Mutations in an antibody Fv against rubrerythrin

The target is rubrerythrin from Bacillota: MNDCASYYTGLPARLLEYIADETSDSLYYQELARAARDPRTRELLLEFARDEAGHATNFRQSYRQITGMEAPLQKLQPPQVPDYCEAIKERIIAESGDLVKYGEESVCAPERELKDLFYLTSLVEGKHGLRLTTMLCGVR

The starting Fv, numbered sequentially along each chain: VH: EVQLVESGGGLVQPGGSLRLSCAASEFDVEDYVMSWVRQAPGKGLEWVSVIFIIGNTYYADSVKGRFTISRDSSKNTLYLQMNSLRAEDTAVYYCARNSLYSRLEYWGQGTLVTVSS VL: DIQMTQPPSPLFASVGDRVTITCRASQSIGNELAWYQQKPGKAPKLLIYKASTLHSGVPSRFSGSGSETEFTLTISSLQPDDFATYYCQQSDSHHLTFGQGTKVEIK

The predicted pose of the binder on its target:
Amino acid sequence: MNDCASYYTGLPARLLEYIADETSDSLYYQELARAARDPRTRELLLEFARDEAGHATNFRQSYRQITGMEAPLQKLQPPQVPDYCEAIKERIIAESGDLVKYGEESVCAPERELKDLFYLTSLVEGKHGLRLTTMLCGVR
Amino acid sequence: EVQLVESGGGLVQPGGSLRLSCAASEFDVEDYVMSWVRQAPGKGLEWVSVIFIIGNTYYADSVKGRFTISRDSSKNTLYLQMNSLRAEDTAVYYCARNSLYSRLEYWGQGTLVTVSS
Amino acid sequence: DIQMTQPPSPLFASVGDRVTITCRASQSIGNELAWYQQKPGKAPKLLIYKASTLHSGVPSRFSGSGSETEFTLTISSLQPDDFATYYCQQSDSHHLTFGQGTKVEIK
């Protein structure tokens, strides 16, 4: 656990990265929802978009708490999602990566509130990954 | 256990200067948000200054331009440089370590500053 | 700056009383509020943060409620150790302003 020794020193930069990632993922899910094949899938993907936006908001709050400054606003264009089925597969991989990434942040966080934030974020990302598998196109 | 020990208080004339020190143990001062809070005799708590992890600083309007918060990681010490002191700066000065939600979880015992002619 | 207003001191109470201390913010601060207890000659002690979260080691007779601009610290059954001054503090801005304090006195 020596990797946790300077946790807060690097955290502001990591939070900026996470804010950008979550914001982009929210936009991605909004665009993906436009391509959804049925109303239930569309509603679920919009729920994922709201979850990702919520994570970005929570990370902005943490950034302000430790730096005293607001994180820069980002005006991101919606990503292009040309192939629905390929996008679902790629999101499963990305969400499972985020599960691990935020789980590792939770292990190192020294304060309960930050530990809980990363833990719960990790769980939601894992849930997204599992639910995305129900949307797969093609082979059984 | 986390400990904060203030020092450097004393009697000083109006217009004078004083530097307060806050020695920290069991954590590195540069890894945490740190604050100074003061309390004039018989009065309430007044936030004075804060230094955030990336080094940016903020001050109460009553001390802005006269006081400077800083830290020295090699000595693991937080400082408050107080210039152009006034009688209304007379107070016990506490250093504190902020936790998330800017709550002041750990406090020192305080050091008295008296500004009097 | 965000101004924090507490009612005038002192607040007189007896052991066993339910004591309620209010704090009002000059603008919405969400739940970014902490409560502190201070006894004469001692540094303050954190009681409550995030408006309602009890700090570790604080007796369960203490509780916090409220949001936005109106906040309350409640002591459900006052004990002899609870005669002290109580401060609210906002953390929504980097200017971490305190209320004026409410002193709880015997009787």
């Amino acid at each position: 656990m020596n990797d946790c020794a300077s946790y807060y020193t690097g955290l502001p930069a990591r939070l900026l990265e996470y804010i950008a990632d979550e914001t982009s993922d929210s936009l991605y899910y909004q665009e993906l929802a436009r391509a959804a094949r049925d109303p239930r899938t569309r509603e679920l993907l919009l729920e994922f978009a709201r979850d990702e936006a919520g994570h970005a908001t929570n990370f902005r709050q943490s950034y302000r708490q430790i730096t005293g400054m607001e994180a820069p606003l980002q005006k991101l264009q919606p990503p292009q999602v040309p192939d629905y089925c390929e996008a679902i597969k790629e999101r499963i991989i990305a969400e499972s990566g985020d599960l691990v990434k935020y789980g590792e942040e939770s292990v190192c966080a020294p304060e309960r509130e930050l530990k809980d934030l990363f833990y719960l974020t990790s769980l939601v990302e894992g849930k997204h990954g599992l639910r995305l598998t129900t949307m797969l196109c093609g082979v059984r | 256990e986390v400990q904060l020990v203030e020092s450097g208080g004393g009697l000083v004339q109006p217009g004078g200067s004083l530097r307060l020190s806050c020695a920290a143990s069991e954590f590195d001062v540069e890894d945490y948000v740190m604050s100074w809070v003061r309390q004039a005799p018989g009065k309430g708590l007044e936030w004075v200054s804060v230094i955030f992890i990336i080094g940016n600083t903020y001050y109460a309007d009553s001390v802005k331009g006269r006081f400077t918060i800083s830290r020295d990681s090699s000595k693991n010490t937080l400082y408050l440089q107080m210039n152009s002191l006034r009688a209304e700066d007379t107070a016990v000065y506490y250093c504190a370590r902020n936790s998330l939600y800017s709550r002041l979880e750990y406090w020192g015992q305080g050091t008295l500053v008296t500004v009097s002619s | 700056d965000i101004q924090m207003t507490q009612p005038p001191s002192p607040l007189f109470a007896s052991v066993g009383d339910r004591v309620t201390i209010t704090c009002r913010a000059s603008q919405s601060i969400g739940n970014e509020l902490a409560w502190y207890q201070q006894k004469p000659g001692k540094a303050p002690k954190l009681l409550i943060y995030k408006a309602s979260t009890l700090h570790s080691g604080v007796p369960s007779r203490f509780s916090g409620s409220g949001s936005e601009t109106e906040f309350t610290l409640t002591i459900s059954s006052l004990q002899p150790d609870d005669f002290a001054t109580y401060y609210c503090q906002q953390s929504d801005s980097h200017h971490l302003t305190f209320g004026q304090g409410t002193k709880v006195e015997i009787k």

All structures and binding changes described here are computational predictions, not experimental observations.

The first variant, light-chain H94F, comes out ahead of the starting design in the prediction. In CDR-L3, H94 only grazes target G68, whereas F94 lies against target R64, G68 and M69, where a helix gives way to a loop. The larger, nonpolar ring probably covers this patch better, enough to outweigh the loss of a salt bridge between light-chain E32 and target R64. The mutation is kept, and this variant becomes the running best.

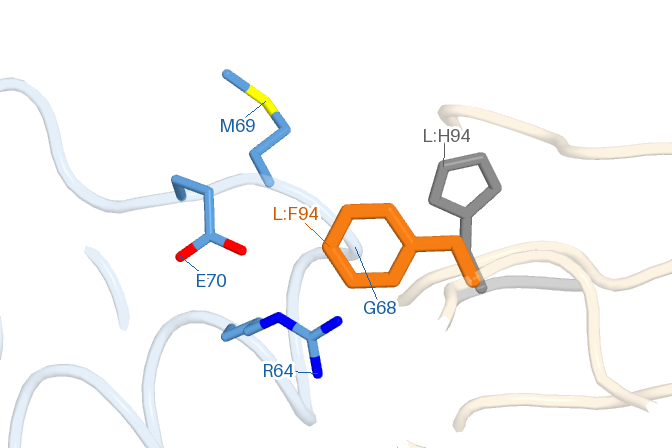
Light-chain H94F, with the old side chain in gray, the new one in orange and target R64, G68, M69 and E70 in blue. Dashes in these pictures mark polar contacts in a single prediction; the description keeps to bonds found in a majority of the models.

Heavy-chain L100I leaves predicted binding about level with the running best. In CDR-H3, L100 rests against target E111, E113 and L114, and its backbone hydrogen-bonds to E111. Isoleucine keeps most of this, trading E113 for target I66. Elsewhere, heavy-chain Y101 loses its backbone hydrogen bond to target Q65, and light-chain F94 loses touch with target M69. The site seems to accept either shape of a hydrophobic side chain this size. L100 stays.

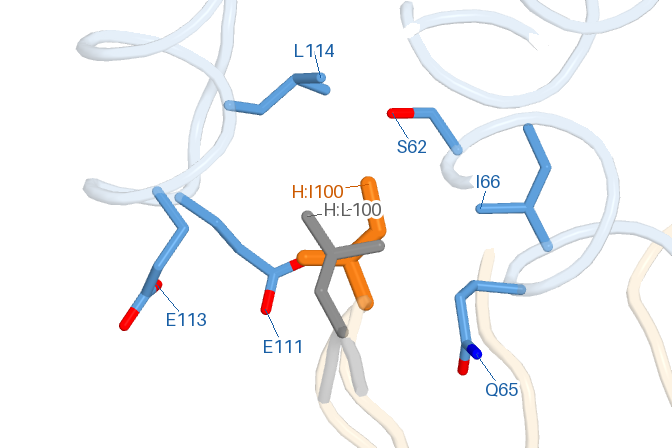
Heavy-chain L100I among target S62, Q65, I66, E111, E113 and L114.

Heavy-chain F52S is predicted to impair binding severely. The F52 ring in CDR-H2 spans target Q65, I66, T67 and G68, while serine reaches only T67. Its heavy-chain neighbors suffer too: I53 loses its backbone-to-backbone hydrogen bond with target I66, V33 comes away from I66, and I54 from target M69. Light-chain F94 gains contact with target Q65, evidently to little avail. The ring at 52 likely both covers the helix end and holds the surrounding residues against it. The mutation is dropped.

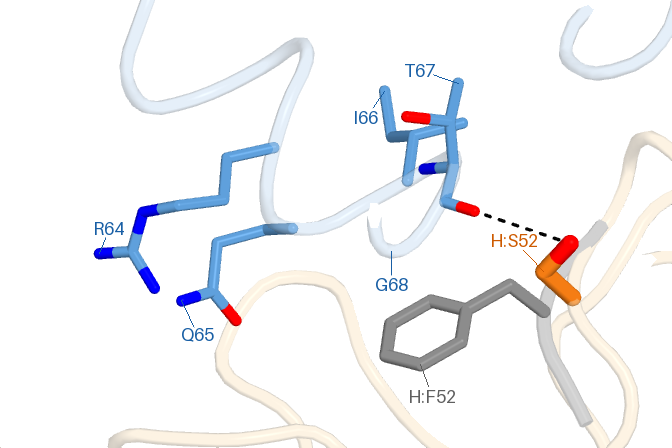
Heavy-chain F52S beside the target stretch from R64 to G68.

Heavy-chain D31Y/S102K/R103S comes out far behind in the prediction. In CDR-H1, D31 only brushes target Y8 and T9, whereas Y31 contacts target A5 and Y8 and hydrogen-bonds to the A5 backbone. Heavy-chain Y32 loses target Y8, and heavy-chain L100 gains target I66. In CDR-H3, the backbone hydrogen bond from S102 to target Q65 disappears, K102 brings a positive charge close to target R64, and S103 cannot replace the salt bridge from R103 to target E113. Repulsion and lost polar contacts are plausible causes, but the mutations cannot be judged separately here. None is kept.

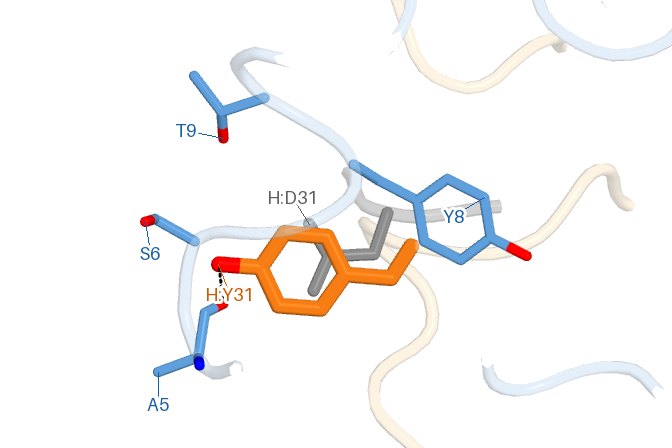
Heavy-chain D31Y near target A5, S6, Y8 and T9.

With heavy-chain F52I/S102F, the prediction is that binding is greatly impaired. Like serine before it, I52 touches only target T67, and again heavy-chain V33 and the I53 backbone lose their hold on target I66. F102 leans on target Q65 but lacks the backbone hydrogen bond that S102 makes there. Elsewhere in the heavy chain, D31 gains target P110, I54 gains target I66 and Y32 loses target Y8. Either mutation may contribute, though the resemblance to F52S suggests that hydrophobicity at 52 cannot stand in for a broad, flat ring. The running best is unchanged.

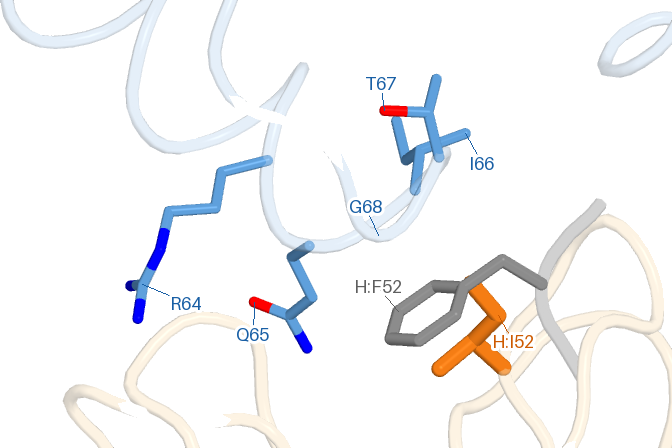
Heavy-chain F52I beside target R64, Q65, I66, T67 and G68.

Heavy-chain L100N falls behind the running best in the prediction. Asparagine retains the backbone hydrogen bond to target E111, touches target Q65 and adds a hydrogen bond to target E113, but gives up leucine's packing against target E111, E113 and L114. Heavy-chain Y101 loses its contact with E113 and its backbone bond to Q65, and light-chain Y49 no longer hydrogen-bonds to E113. Since isoleucine is tolerated, the likely lesson is that this site prefers nonpolar bulk despite the glutamates around it. The variant is set aside.

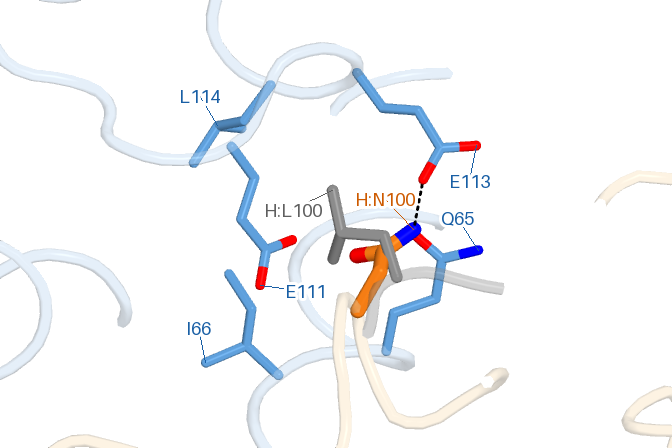
Heavy-chain L100N with target Q65, I66, E111, E113 and L114.

Heavy-chain S99G/R103Y makes no appreciable difference to predicted binding. S99 hydrogen-bonds to target E111, which glycine hardly reaches, and the salt bridge from R103 to target E113 becomes a hydrogen bond from tyrosine. Neither original interaction appears essential, perhaps because water can satisfy these glutamates nearly as well, although opposing effects could also be cancelling. Neither mutation is carried forward.

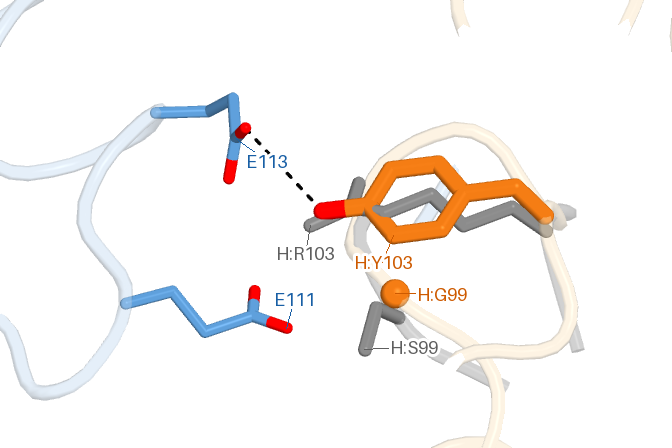
Heavy-chain S99G/R103Y near target E111 and E113.

The prediction puts heavy-chain D31E/F52I behind the running best. Where D31 only skims target Y8 and T9, E31 settles against target Y8 and P110 and makes a backbone hydrogen bond to Y8. Heavy-chain Y32 leaves Y8 for a hydrogen bond to the P110 backbone, while heavy-chain I54 and R103 gain packing with target I66 and E113, respectively. I52, however, again retains only target T67, and target I66 loses both its contact with heavy-chain V33 and its backbone bond with heavy-chain I53. These losses accompany each replacement of F52, making that mutation the likelier cause. The pair is discarded.

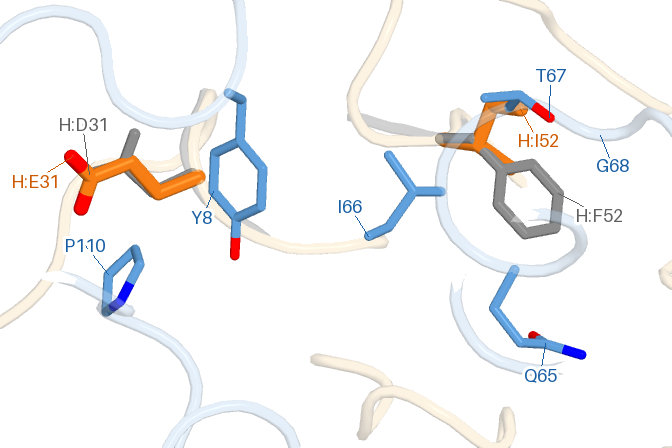
Heavy-chain D31E/F52I with target Y8, Q65 to G68 and P110, the old binder laid onto the new pose.

Heavy-chain V33K/L100F is predicted to improve binding. In CDR-H1, K33 exchanges valine's contact with target I66 for a hydrogen bond to target Q65. F100 preserves leucine's contacts, including the backbone bond to target E111, and extends to target S62, Q65 and I66. The ring thus bridges two segments of the target, which fits a preference for nonpolar bulk here, though its effect cannot be separated from the lysine's. In the heavy chain, Y32 loses target Y8, I54 loses target M69 and S99 loses its hydrogen bond to target E111. Both mutations join light-chain H94F in the running best.

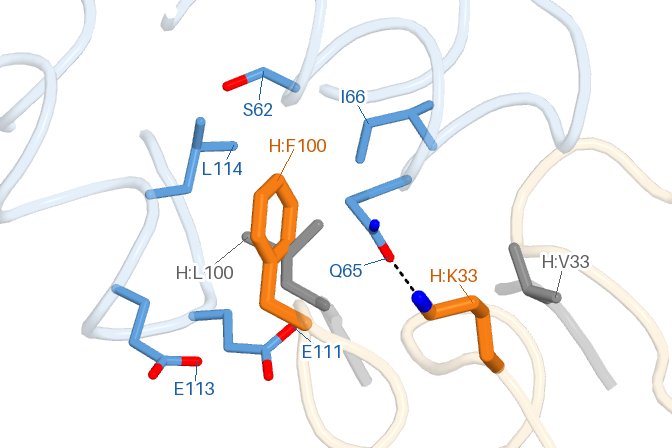
Heavy-chain V33K/L100F among target S62, Q65, I66, E111, E113 and L114.

Combining heavy-chain I54V with light-chain H55R gives roughly a tie in the prediction. I54 touches target T67, and the smaller V54 keeps that contact while adding packing and a backbone-to-backbone hydrogen bond with target I66. Light-chain position 55, in CDR-L2, has no consistent contact with the target as either histidine or arginine. The added contacts bring no clear benefit, and the running best stays as it is.

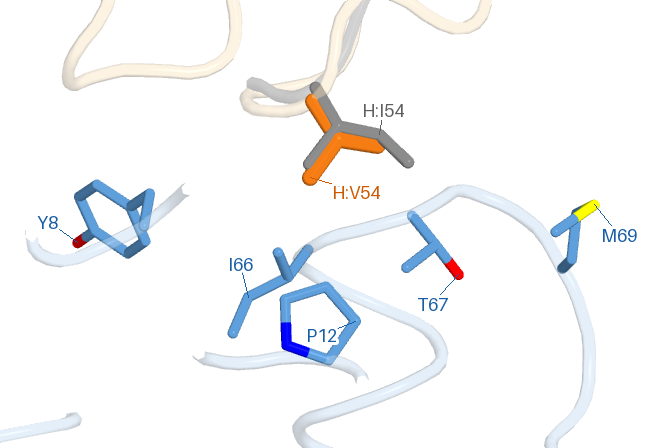
Heavy-chain I54V near target Y8, P12, I66, T67 and M69.

Heavy-chain D31A/K33Y/F100H lands far behind in the prediction. In the running best, D31 lightly touches target Y8, K33 hydrogen-bonds to target Q65, and F100 fills the space between target I66 and L114. The variant cannot be placed reliably on the target, so there are no new contacts to explain the result. A bulky tyrosine at 33 or a more polar ring at 100 might disrupt the center of the interface, but that is conjecture. None of the mutations is retained.

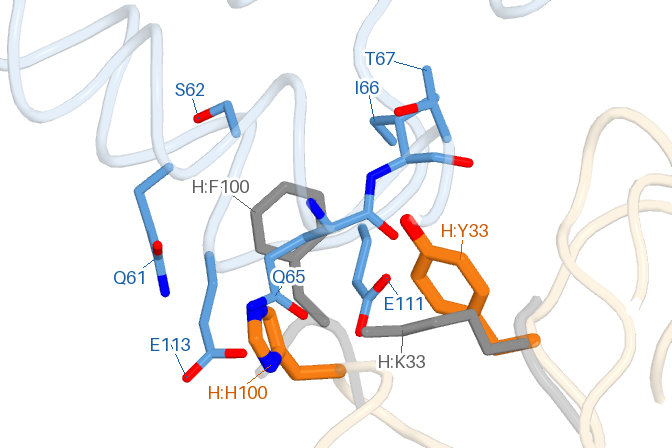
Heavy-chain K33Y/F100H, laid onto the earlier design's pose, with target Q61, S62, Q65, I66, T67, E111 and E113.

On its own, light-chain H55R is predicted to leave binding essentially unchanged. Neither side chain engages the target in any sustained way, so the added positive charge presumably has no partner within reach. H55 remains.

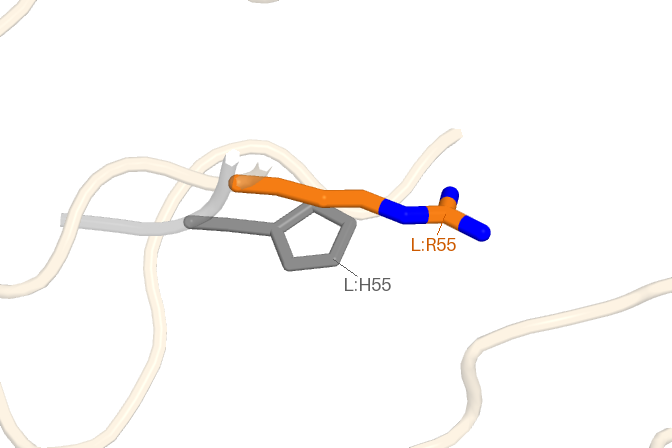
Light-chain H55R, with no target residue close enough to be drawn.

Light-chain D92K comes out about even with the running best in the prediction. In CDR-L3, the D92 backbone hydrogen-bonds to target R64, whereas K92 makes only glancing contact with it. Meanwhile, light-chain K50 gains a salt bridge with target E113. These changes may offset each other, and a negative charge at 92 seems unnecessary despite the nearby arginine. The variant is not adopted.

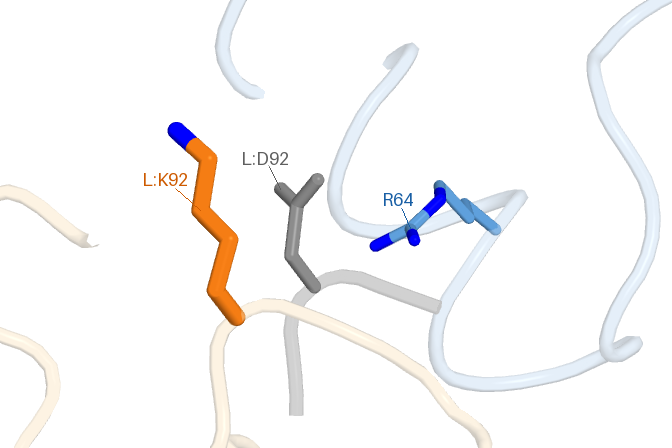
Light-chain D92K beside target R64.

Heavy-chain I54V together with light-chain D92K/L96F comes out ahead in the prediction. V54 again supplements the contact with target T67 with packing and a backbone-to-backbone hydrogen bond at target I66. This time K92 preserves the backbone hydrogen bond that D92 makes to target R64. Position 96 in CDR-L3 has no lasting target contact as leucine or phenylalanine. Because I54V and D92K each appear in an earlier neutral variant, the contacts do not fully explain the gain. F96 might support the loops from within the Fv, but it is not tested alone. All three mutations are kept.

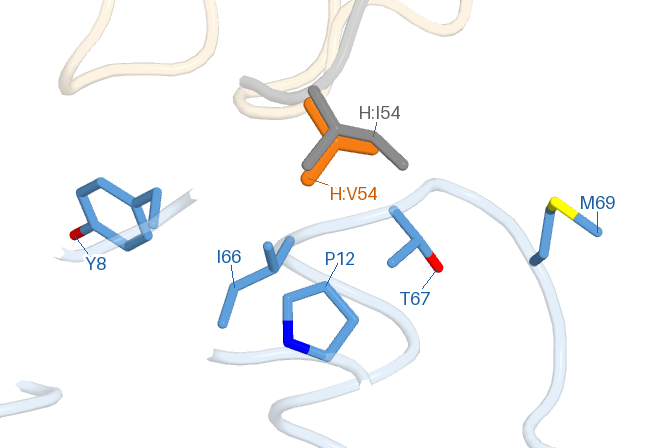
Heavy-chain I54V with target Y8, P12, I66, T67 and M69.

The overall best design carries heavy-chain V33K/I54V/L100F and light-chain D92K/H94F/L96F. It comes out far ahead of the starting design in the prediction, and its interface is modelled with confidence.

Its sequence is: VH: EVQLVESGGGLVQPGGSLRLSCAASEFDVEDYKMSWVRQAPGKGLEWVSVIFIVGNTYYADSVKGRFTISRDSSKNTLYLQMNSLRAEDTAVYYCARNSFYSRLEYWGQGTLVTVSS VL: DIQMTQPPSPLFASVGDRVTITCRASQSIGNELAWYQQKPGKAPKLLIYKASTLHSGVPSRFSGSGSETEFTLTISSLQPDDFATYYCQQSKSFHFTFGQGTKVEIK

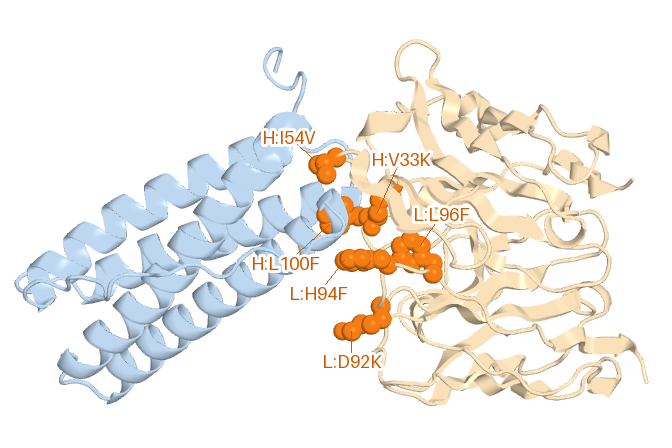
The whole final complex, with the target in pale blue, the binder in pale orange and the side chains that differ from the start as orange spheres.

Against this target, the predictions favor aromatic side chains over the helix end and loop from R64 to M69. Heavy-chain F52 covers target Q65 to G68, light-chain F94 covers target R64, G68 and M69, and single mutations support both choices. Heavy-chain position 100 is best given a hydrophobic residue that reaches toward target E111 and L114. Leucine and isoleucine fare alike there, while phenylalanine does better when paired with heavy-chain K33, a hydrogen-bond donor to target Q65.

Around this core, the favored design uses branched nonpolar residues at heavy-chain 53 and 54, with their backbones bonded to that of target I66, and hydrogen bonds from heavy-chain N56 and Y58 to the target loop's backbone. It also keeps the small, polar heavy-chain S102 at target Q65 and a partner for target E113 at heavy-chain 103. Charge changes at light-chain 55 and 92 matter little by themselves. The predictions argue against removing the ring at heavy-chain 52 or making heavy-chain 100 polar and, on the weaker evidence of combined mutations, against a bulky or positive residue at heavy-chain 102, next to target R64 and Q65.